# Antibody Fv substitutions against dihydroneopterin triphosphate diphosphatase

Target, dihydroneopterin triphosphate diphosphatase from Pseudomonadota: MLVVVYSVTQEVLCLLRTDYPDFWQSVTGSLLEGERPQEAALRELYEETGLCEADGTLVDCQHSAYFAIYPQWLHRYAPGVTTNLEHVFCFVMRTPQHICISHEHTKYCWLPKEEAIRIMASPSNQSAIKNFVK

Starting antibody Fv: VH: QVQLVQSGAEVKKPGSSVKVSCKASGGTFSFYPISWVRQAPGQGLEYLGYIFLNSGTANYNEKFKGRVTITADKSTSTAYMELSSLRSEDTAVYYCARTPPWYSRDDDEEEVWGQGTMVTVSS VL: DVVMTQSPLSLPVTLGQPASISCRSSQSRLHRYGYTYLNWFQQRPGQSPRRLIYKVSNRDSGVPDRFSGSGSGTDFTLKISRVEAEDVGVYYCMQELDYPPTFGQGTKLEIK

Folding the sequences together gives this model.
Amino acid sequence: MLVVVYSVTQEVLCLLRTDYPDFWQSVTGSLLEGERPQEAALRELYEETGLCEADGTLVDCQHSAYFAIYPQWLHRYAPGVTTNLEHVFCFVMRTPQHICISHEHTKYCWLPKEEAIRIMASPSNQSAIKNFVK
Amino acid sequence: QVQLVQSGAEVKKPGSSVKVSCKASGGTFSFYPISWVRQAPGQGLEYLGYIFLNSGTANYNEKFKGRVTITADKSTSTAYMELSSLRSEDTAVYYCARTPPWYSRDDDEEEVWGQGTMVTVSS
Amino acid sequence: DVVMTQSPLSLPVTLGQPASISCRSSQSRLHRYGYTYLNWFQQRPGQSPRRLIYKVSNRDSGVPDRFSGSGSGTDFTLKISRVEAEDVGVYYCMQELDYPPTFGQGTKLEIK
Repeated sequence: MLVVVYSVTQEVLCLLRTDYPDFWQSVTGSLLEGERPQEAALRELYEETGLCEADGTLVDCQHSAYFAIYPQWLHRYAPGVTTNLEHVFCFVMRTPQHICISHEHTKYCWLPKEEAIRIMASPSNQSAIKNFVK
Repeated sequence: QVQLVQSGAEVKKPGSSVKVSCKASGGTFSFYPISWVRQAPGQGLEYLGYIFLNSGTANYNEKFKGRVTITADKSTSTAYMELSSLRSEDTAVYYCARTPPWYSRDDDEEEVWGQGTMVTVSS
Repeated sequence: DVVMTQSPLSLPVTLGQPASISCRSSQSRLHRYGYTYLNWFQQRPGQSPRRLIYKVSNRDSGVPDRFSGSGSGTDFTLKISRVEAEDVGVYYCMQELDYPPTFGQGTKLEIK
């Protein structure tokens, strides 16, 4: 699951992973057993940023895409799995805000759409920003 | 080391415009916008807006909407601030700076300020 | 815009004595995450501003430990435990929680 957080002025929230250098990303995470994608999106959004529905609107982009799993993350998947399916959501906010990152990330920033596309580590993340940040 | 070098002082008449340059060198500017701040003589600091050099994306203090234009030349790593319809109260030192304008959990990042450009508006 | 009001505007101090500068925000809302993005800047005569303190109380690299920041809500304070000759200049508080960032009007610190 991927949640692209952005403002109506097209500034995109970018999070830097603790466990890998220069790995910038949107909100991400896996579904828990029995969890619907929207529930997972809201849970991960809150866990990673402290943002909730009082802060903006979650929109299902109605898009799923396969992504190649980075070698450093392969251990998190079943043996032989090299791609995974990712549901895309957007979280639209009126303005950029300060957030409360979890221990999974060391930094955050809000960047213009084009700059955010440039720094994101994952091609699927880059595509989601390009296609769905309006 | 990162440096911001601004264009020289200007004397302008009311009603004209001025364009101040800010050339960036010696580092990376991908994550940090170039901000513009002014200081009237004997007064405090006032924020004008910012621009990302690579994308040219700019944002403005609403107070100056319609009079200020902030642009960038990516090929020369130079930001520009143009203020139109000048009035005597626009007399100030204009600074550019590389600062995180409104966020960051990690504030070890170096702030860099240009030397300032005096703009005097008088008849 | 959020108005930042400093007190005093002029602060004559004897060398070696403490100094204290207050800053008040016009709009007091605790950020729900508990963070306050309030900074302090020093501007020495003829120089560009320099950040001293970020997020209320964190000193920037190279800032002497005689400088300290404190406060919460709407009220913030910059203290200099023992003023030295090089501390002469104008001090500004600045908020960056709401856009645009806004500065206090400045406090001119002078040696008596």

The target site spans strands (Glu11, Lys107 to Pro112), helices (Asp55, Glu114, Glu115, Arg118, Ile119) and loops (Thr9, Gly50, Leu51, Pro96 to Cys100). HC and LC mark the binder's heavy and light chains, each numbered sequentially; unprefixed residues belong to the target.

All structures and binding effects here are computed, not measured. Each step modifies the current lead, the best design so far, initially the starting Fv.

## Step 1: HC serine 55 to phenylalanine, LC glutamate 96 to aspartate

The starting Fv cannot be placed reliably on the target, so its contacts are unknown. The prediction flags this pair as probably looser than the current lead. The variant's placement is also uncertain, leaving the loss unexplained.

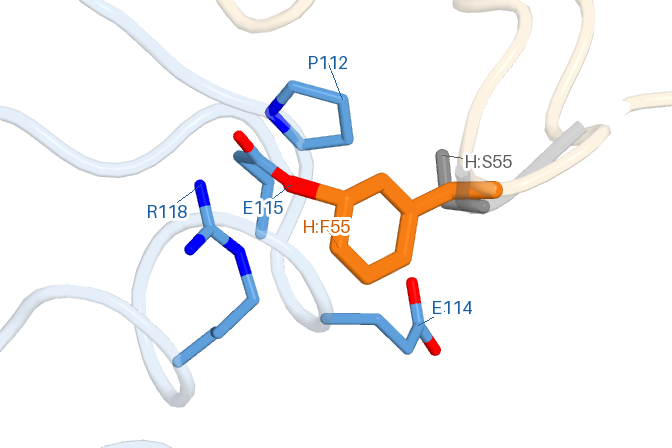
HC serine 55 (gray) to phenylalanine (orange), with target Pro112, Glu114, Glu115 and Arg118 (blue). These views use one predicted model apiece and draw its polar contacts as dashes; the text goes by what most predictions agree on, which may be fewer bonds.

## Step 2: HC phenylalanine 52 to tyrosine, HC tyrosine 103 to leucine

One ring gains a hydroxyl and another gives way to a branched chain. The variant is predicted to bind less avidly than the current lead. No dependable contacts show why.

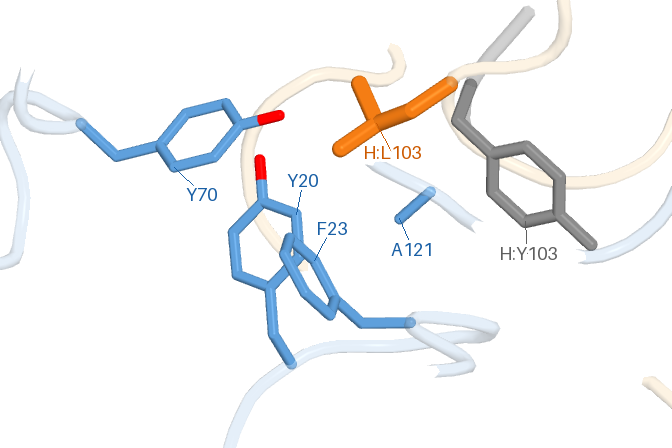
HC tyrosine 103 to leucine, overlaid near Tyr20, Phe23, Tyr70 and Ala121.

## Step 3: HC serine 104 to lysine, LC tyrosine 37 to serine

These substitutions add a positive charge and remove a ring. Computed outcome: binder likely looser than the current lead, with its orientation unresolved.

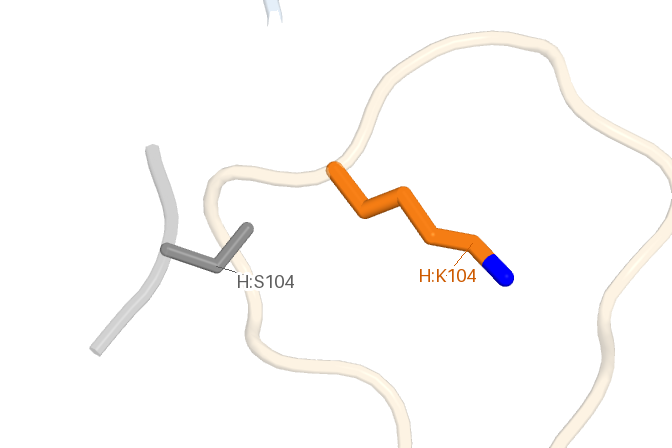
HC serine 104 to lysine, overlaid with no target residue nearby.

## Step 4: HC phenylalanine 52 to alanine, HC tyrosine 103 to methionine, HC aspartate 106 to arginine

Two rings disappear and a charge reverses. This variant is expected to bind less tightly than the current lead. The three effects cannot be separated.

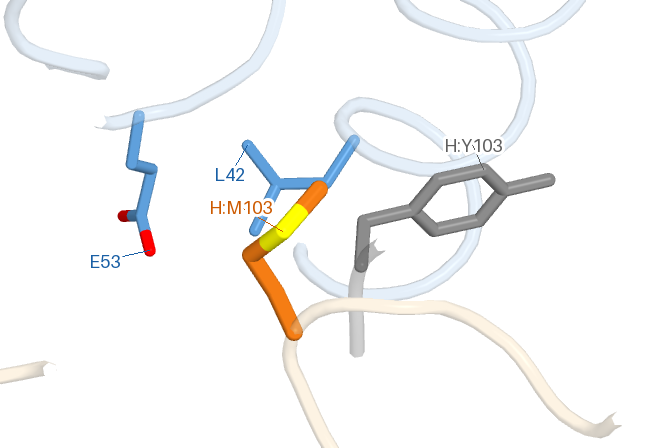
HC tyrosine 103 to methionine, overlaid near Leu42 and Glu53.

## Step 5: HC phenylalanine 52 to methionine, HC tryptophan 102 to glutamine, LC tyrosine 37 to leucine

With these three aromatics replaced, predicted binding is weaker than for the current lead. Lost ring surface may matter, but the model is too uncertain to tell.

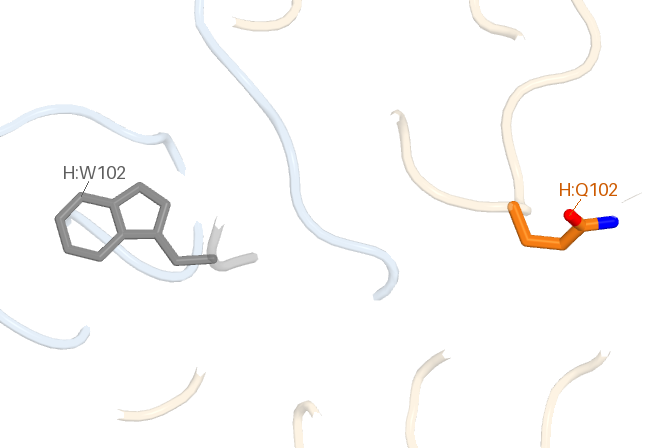
HC tryptophan 102 to glutamine, overlaid with no target residue in range.

## Step 6: HC phenylalanine 52 to isoleucine, HC arginine 105 to isoleucine, LC tyrosine 33 to tryptophan

The prediction flags this more hydrophobic combination as probably looser than the current lead. It yields no trustworthy interface to interpret.

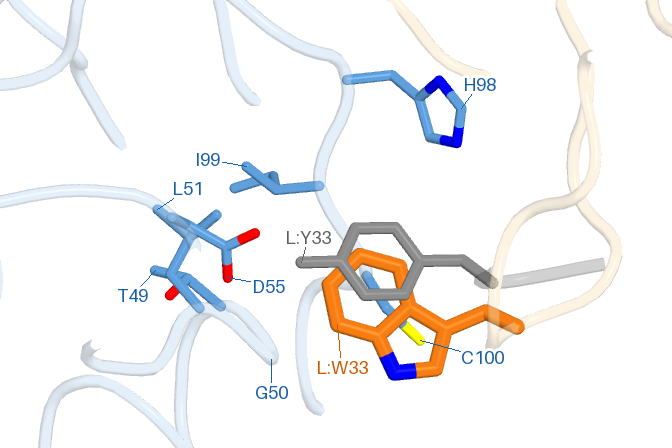
LC tyrosine 33 to tryptophan, near Gly50, Asp55, Ile99 and Cys100.

## Step 7: HC phenylalanine 52 to leucine, LC tyrosine 37 to asparagine

Both side chains shrink and lose their rings. The variant is predicted to bind less avidly than the current lead, for no clear structural reason.

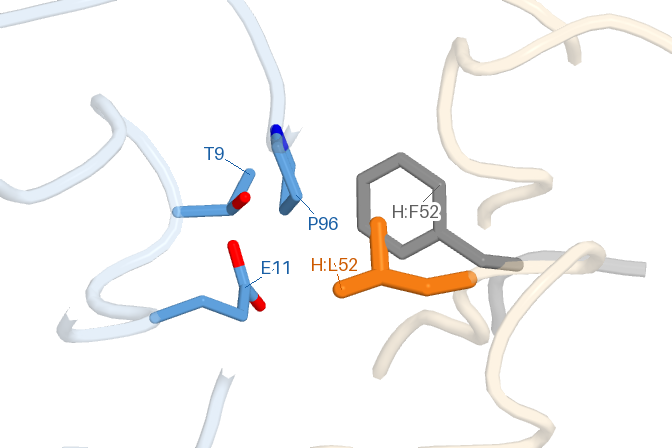
HC phenylalanine 52 to leucine, overlaid near Thr9, Glu11 and Pro96.

## Step 8: HC phenylalanine 52 to asparagine, HC threonine 57 to glycine

The binder's CDR-H2 loop gains polarity and flexibility. This variant is expected to bind less tightly than the current lead. Its contacts remain undetermined.

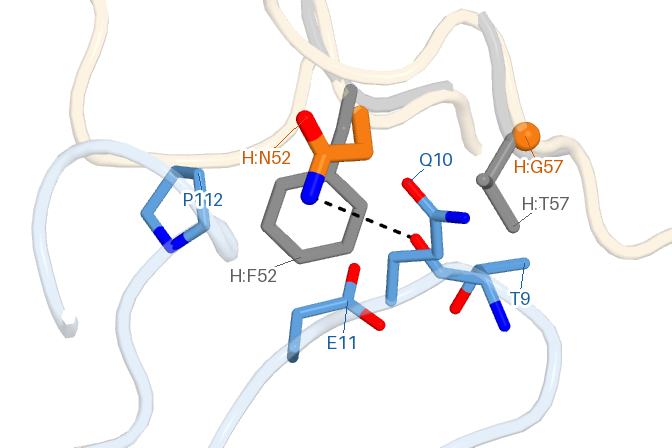
HC phenylalanine 52 to asparagine and HC threonine 57 to glycine, overlaid near Thr9, Glu11 and Pro112.

## Step 9: HC tyrosine 103 to tryptophan, LC tyrosine 37 to arginine

CDR-H3 receives a larger ring and CDR-L1 a positive charge. Computed outcome: binder likely looser than the current lead. No reliable pose explains this, and the starting Fv is retained.

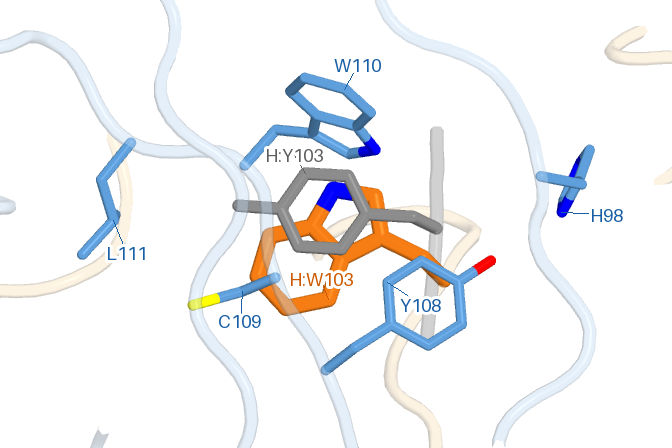
HC tyrosine 103 to tryptophan, near His98 and Tyr108 to Leu111.

## Step 10: HC threonine 57 to tryptophan, LC tyrosine 33 to asparagine

Neither original residue has assignable contacts. With both substitutions in place, predicted binding is far stronger than for the current lead, and both carry forward.

The complex is now well defined. HC Trp57 lies against Glu11 and Pro112 and hydrogen-bonds to the Thr9 backbone. LC Asn33 hydrogen-bonds to the Ile99 backbone and touches Cys100. Gripping exposed backbone in separate target loops plausibly fixes the orientation, though neither substitution can be credited alone.

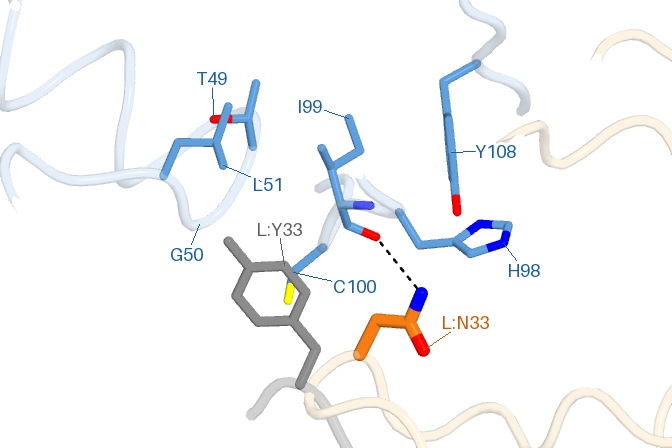
LC tyrosine 33 to asparagine, near Gly50, His98, Ile99 and Cys100.

## Step 11: HC phenylalanine 52 to arginine, LC arginine 32 to lysine

HC Phe52 rests on Leu111, Pro112 and Glu115. LC Arg32 forms a salt bridge with Asp55 and a hydrogen bond to the Gly50 backbone. The prediction flags this pair of substitutions as probably far looser than the current lead.

The Fv loses its defined placement. Forcing a charge against nonpolar Leu111 and Pro112 is a plausible cause, although the lysine may contribute.

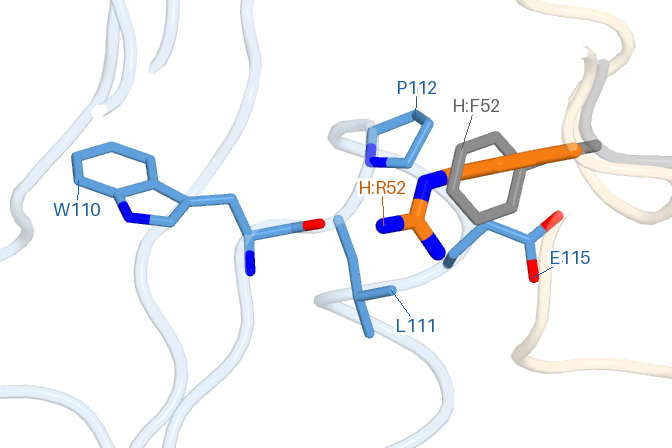
HC phenylalanine 52 to arginine, overlaid on the earlier pose near Leu111, Pro112 and Glu115.

## Step 12: HC serine 104 to glycine, HC aspartate 108 to glycine

In CDR-H3, HC Ser104 touches Cys109 and HC Asp108 pairs with Lys107. The double-glycine variant is predicted to bind less avidly than the current lead.

HC Gly104 only grazes His98, Tyr108 and Cys109, the salt bridge disappears, and HC Tyr103 leaves His98. Lost contacts and a floppier loop may both be costly.

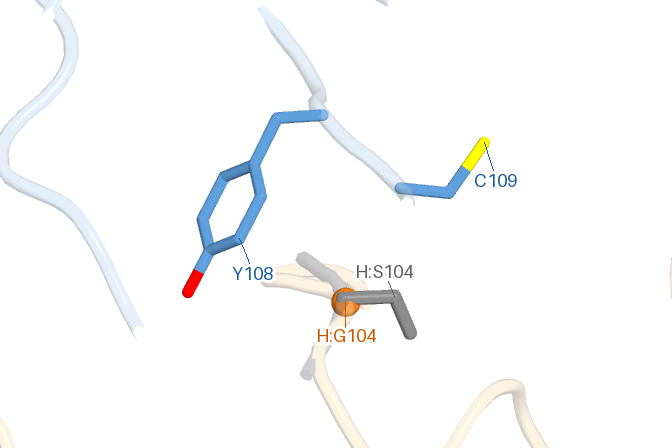
HC serine 104 to glycine, beside Tyr108 and Cys109.

## Step 13: HC tryptophan 57 to leucine, LC asparagine 33 to methionine

The outgoing residues hydrogen-bond to the backbones of Thr9 and Ile99, respectively. This variant is expected to bind less tightly than the current lead.

HC Leu57 still meets Glu11 and Pro112, and LC Met33 meets Gly50 and Cys100, but both hydrogen bonds vanish. The Fv shifts, gaining other packing on Glu11, Pro112 and Cys100, while HC Phe52 leaves Leu111 and LC His31 stops pressing on His98 and Ile99. Nonpolar contact apparently does not replace the backbone bonds.

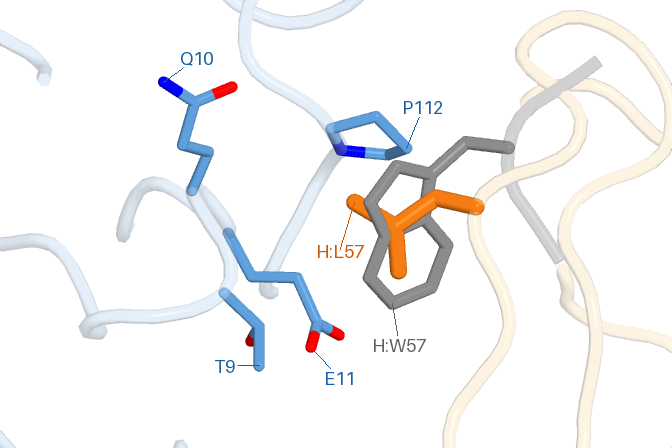
HC tryptophan 57 to leucine, near Thr9, Glu11 and Pro112.

## Step 14: HC phenylalanine 31 to isoleucine, HC arginine 105 to glycine

HC Phe31, in CDR-H1, contacts Leu111 and Ile119. HC Arg105 leans on Tyr108, and their backbones share a hydrogen bond. Computed outcome: binder likely tighter than the current lead, so both substitutions carry forward.

HC Ile31 keeps only Leu111, HC Gly105 keeps only the backbone bond, and LC His31 loses Ile99. These losses do not explain the gain; glycine may ease the backbone pairing or remove repulsion near Lys107.

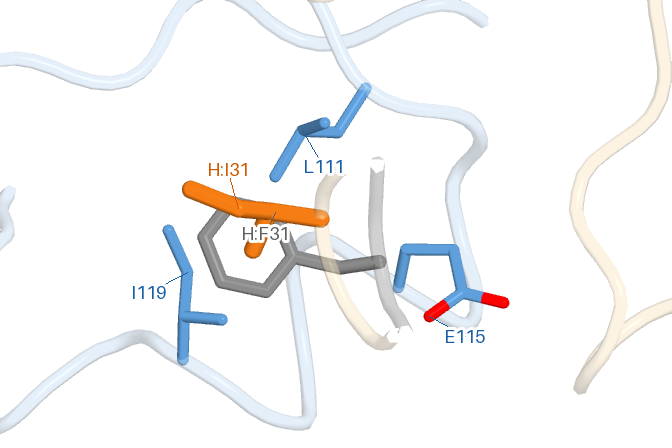
HC phenylalanine 31 to isoleucine, near Leu111, Glu115 and Ile119.

## Step 15: HC serine 104 to isoleucine, HC aspartate 106 to glycine, LC arginine 32 to lysine

HC Ser104 touches Cys109, and its backbone hydrogen-bonds to His98. HC Asp106 brushes Lys107, while LC Arg32 pairs with Asp55. With these substitutions in place, expected binding is weaker than for the current lead.

The Cys109 contact and Asp55 salt bridge survive, while HC Gly106 makes no lasting contact. His98 gains a bond from the LC Glu96 backbone but loses those from HC position 104 and LC Tyr37, and HC Pro101 leaves Leu111. The bulkier isoleucine may displace its neighbors.

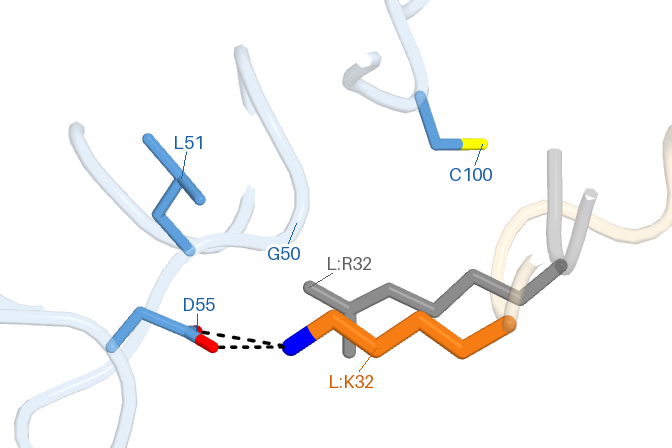
LC arginine 32 to lysine, near Gly50, Leu51, Asp55 and Cys100.

## Step 16: HC serine 30 to tyrosine, HC serine 104 to glutamate, LC glutamate 96 to serine

HC Ser30 skims Glu115, HC Ser104 engages His98 and Cys109, and LC Glu96 scarcely reaches His98. The prediction flags this trio of substitutions as probably looser than the current lead.

HC Tyr30 reaches Arg118, the HC Tyr103 backbone bonds to Tyr108, and LC His31 regains Ile99, while LC Ser96 stays marginal. HC Glu104 keeps Cys109 but loses the His98 bond. A poor fit for glutamate could outweigh the added contacts.

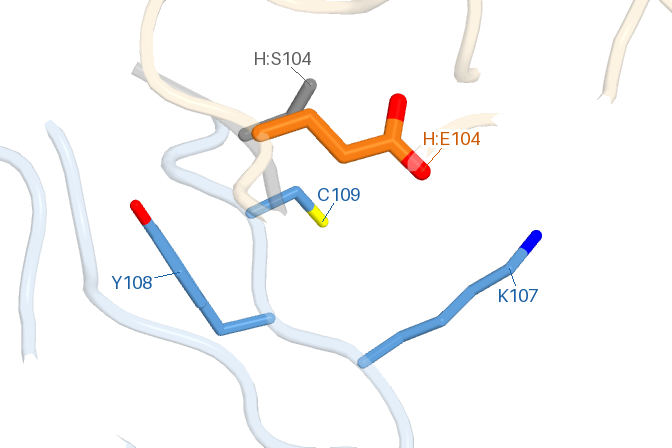
HC serine 104 to glutamate, beside Lys107, Tyr108 and Cys109.

## Step 17: HC isoleucine 31 to phenylalanine, HC phenylalanine 52 to tyrosine, HC tryptophan 57 to tyrosine

HC Ile31 touches Leu111, and HC Phe52 covers Leu111, Pro112 and Glu115. HC Trp57 meets Glu11 and Pro112 but lacks the Thr9 bond in this lead. The variant is predicted to bind more avidly than the current lead, and all three substitutions are kept.

HC Phe31 spreads across Leu111, Glu115, Arg118 and Ile119, and HC Tyr52 preserves the earlier packing. HC Tyr57 adds hydrogen bonds to the Thr9 backbone and Glu11, and HC Tyr50 now bonds to Glu11 too. Broader packing and hydroxyls suited to that carboxylate may share the credit.

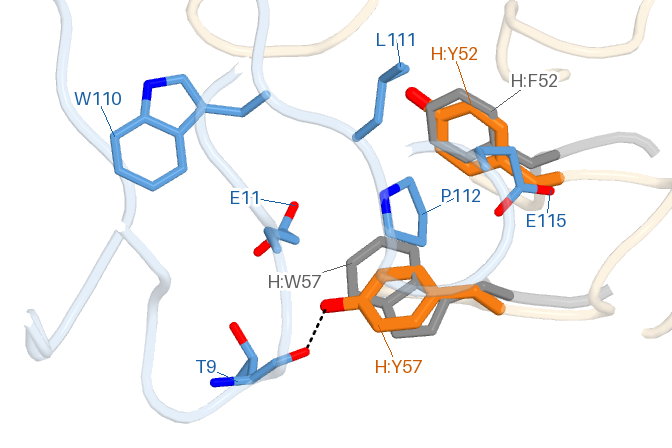
HC phenylalanine 52 to tyrosine and HC tryptophan 57 to tyrosine, near Thr9, Glu11, Leu111, Pro112 and Glu115.

## The resulting design and the target's preferences

The best design overall comes from step 17: VH: QVQLVQSGAEVKKPGSSVKVSCKASGGTFSFYPISWVRQAPGQGLEYLGYIYLNSGYANYNEKFKGRVTITADKSTSTAYMELSSLRSEDTAVYYCARTPPWYSGDDDEEEVWGQGTMVTVSS VL: DVVMTQSPLSLPVTLGQPASISCRSSQSRLHRNGYTYLNWFQQRPGQSPRRLIYKVSNRDSGVPDRFSGSGSGTDFTLKISRVEAEDVGVYYCMQELDYPPTFGQGTKLEIK

It differs from the start at HC Tyr52, HC Tyr57, HC Gly105 and LC Asn33, and is predicted to bind far more tightly, through a confidently modelled interface.

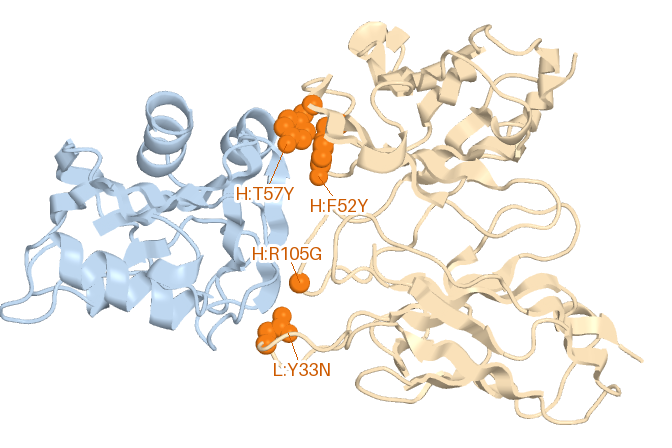
The final complex, with the target pale blue, the binder pale orange and side chains differing from the start as orange spheres.

The predictions favor aromatic rings at HC 31 and HC 52, over Leu111 and the adjoining helix, with HC Ser55 hydrogen-bonding to Glu115. They also favor side chains that bond to the target's loop backbone: tyrosine or tryptophan at HC 57 and asparagine at LC 33.

Along the Tyr108 to Leu111 strand, the preferred CDR-H3 packs through HC Pro101 and HC Tyr103 and stays small at HC 104 and HC 105. LC His31 and LC Tyr37 supply polar rings around His98, and LC Arg32 offers Asp55 a positive charge.

Because every substitution comes with others, the cautions are inferences: avoid charge or ring loss at HC 52, purely nonpolar side chains at HC 57 and LC 33, and replacement of HC Tyr103, HC Ser104 or LC Tyr37.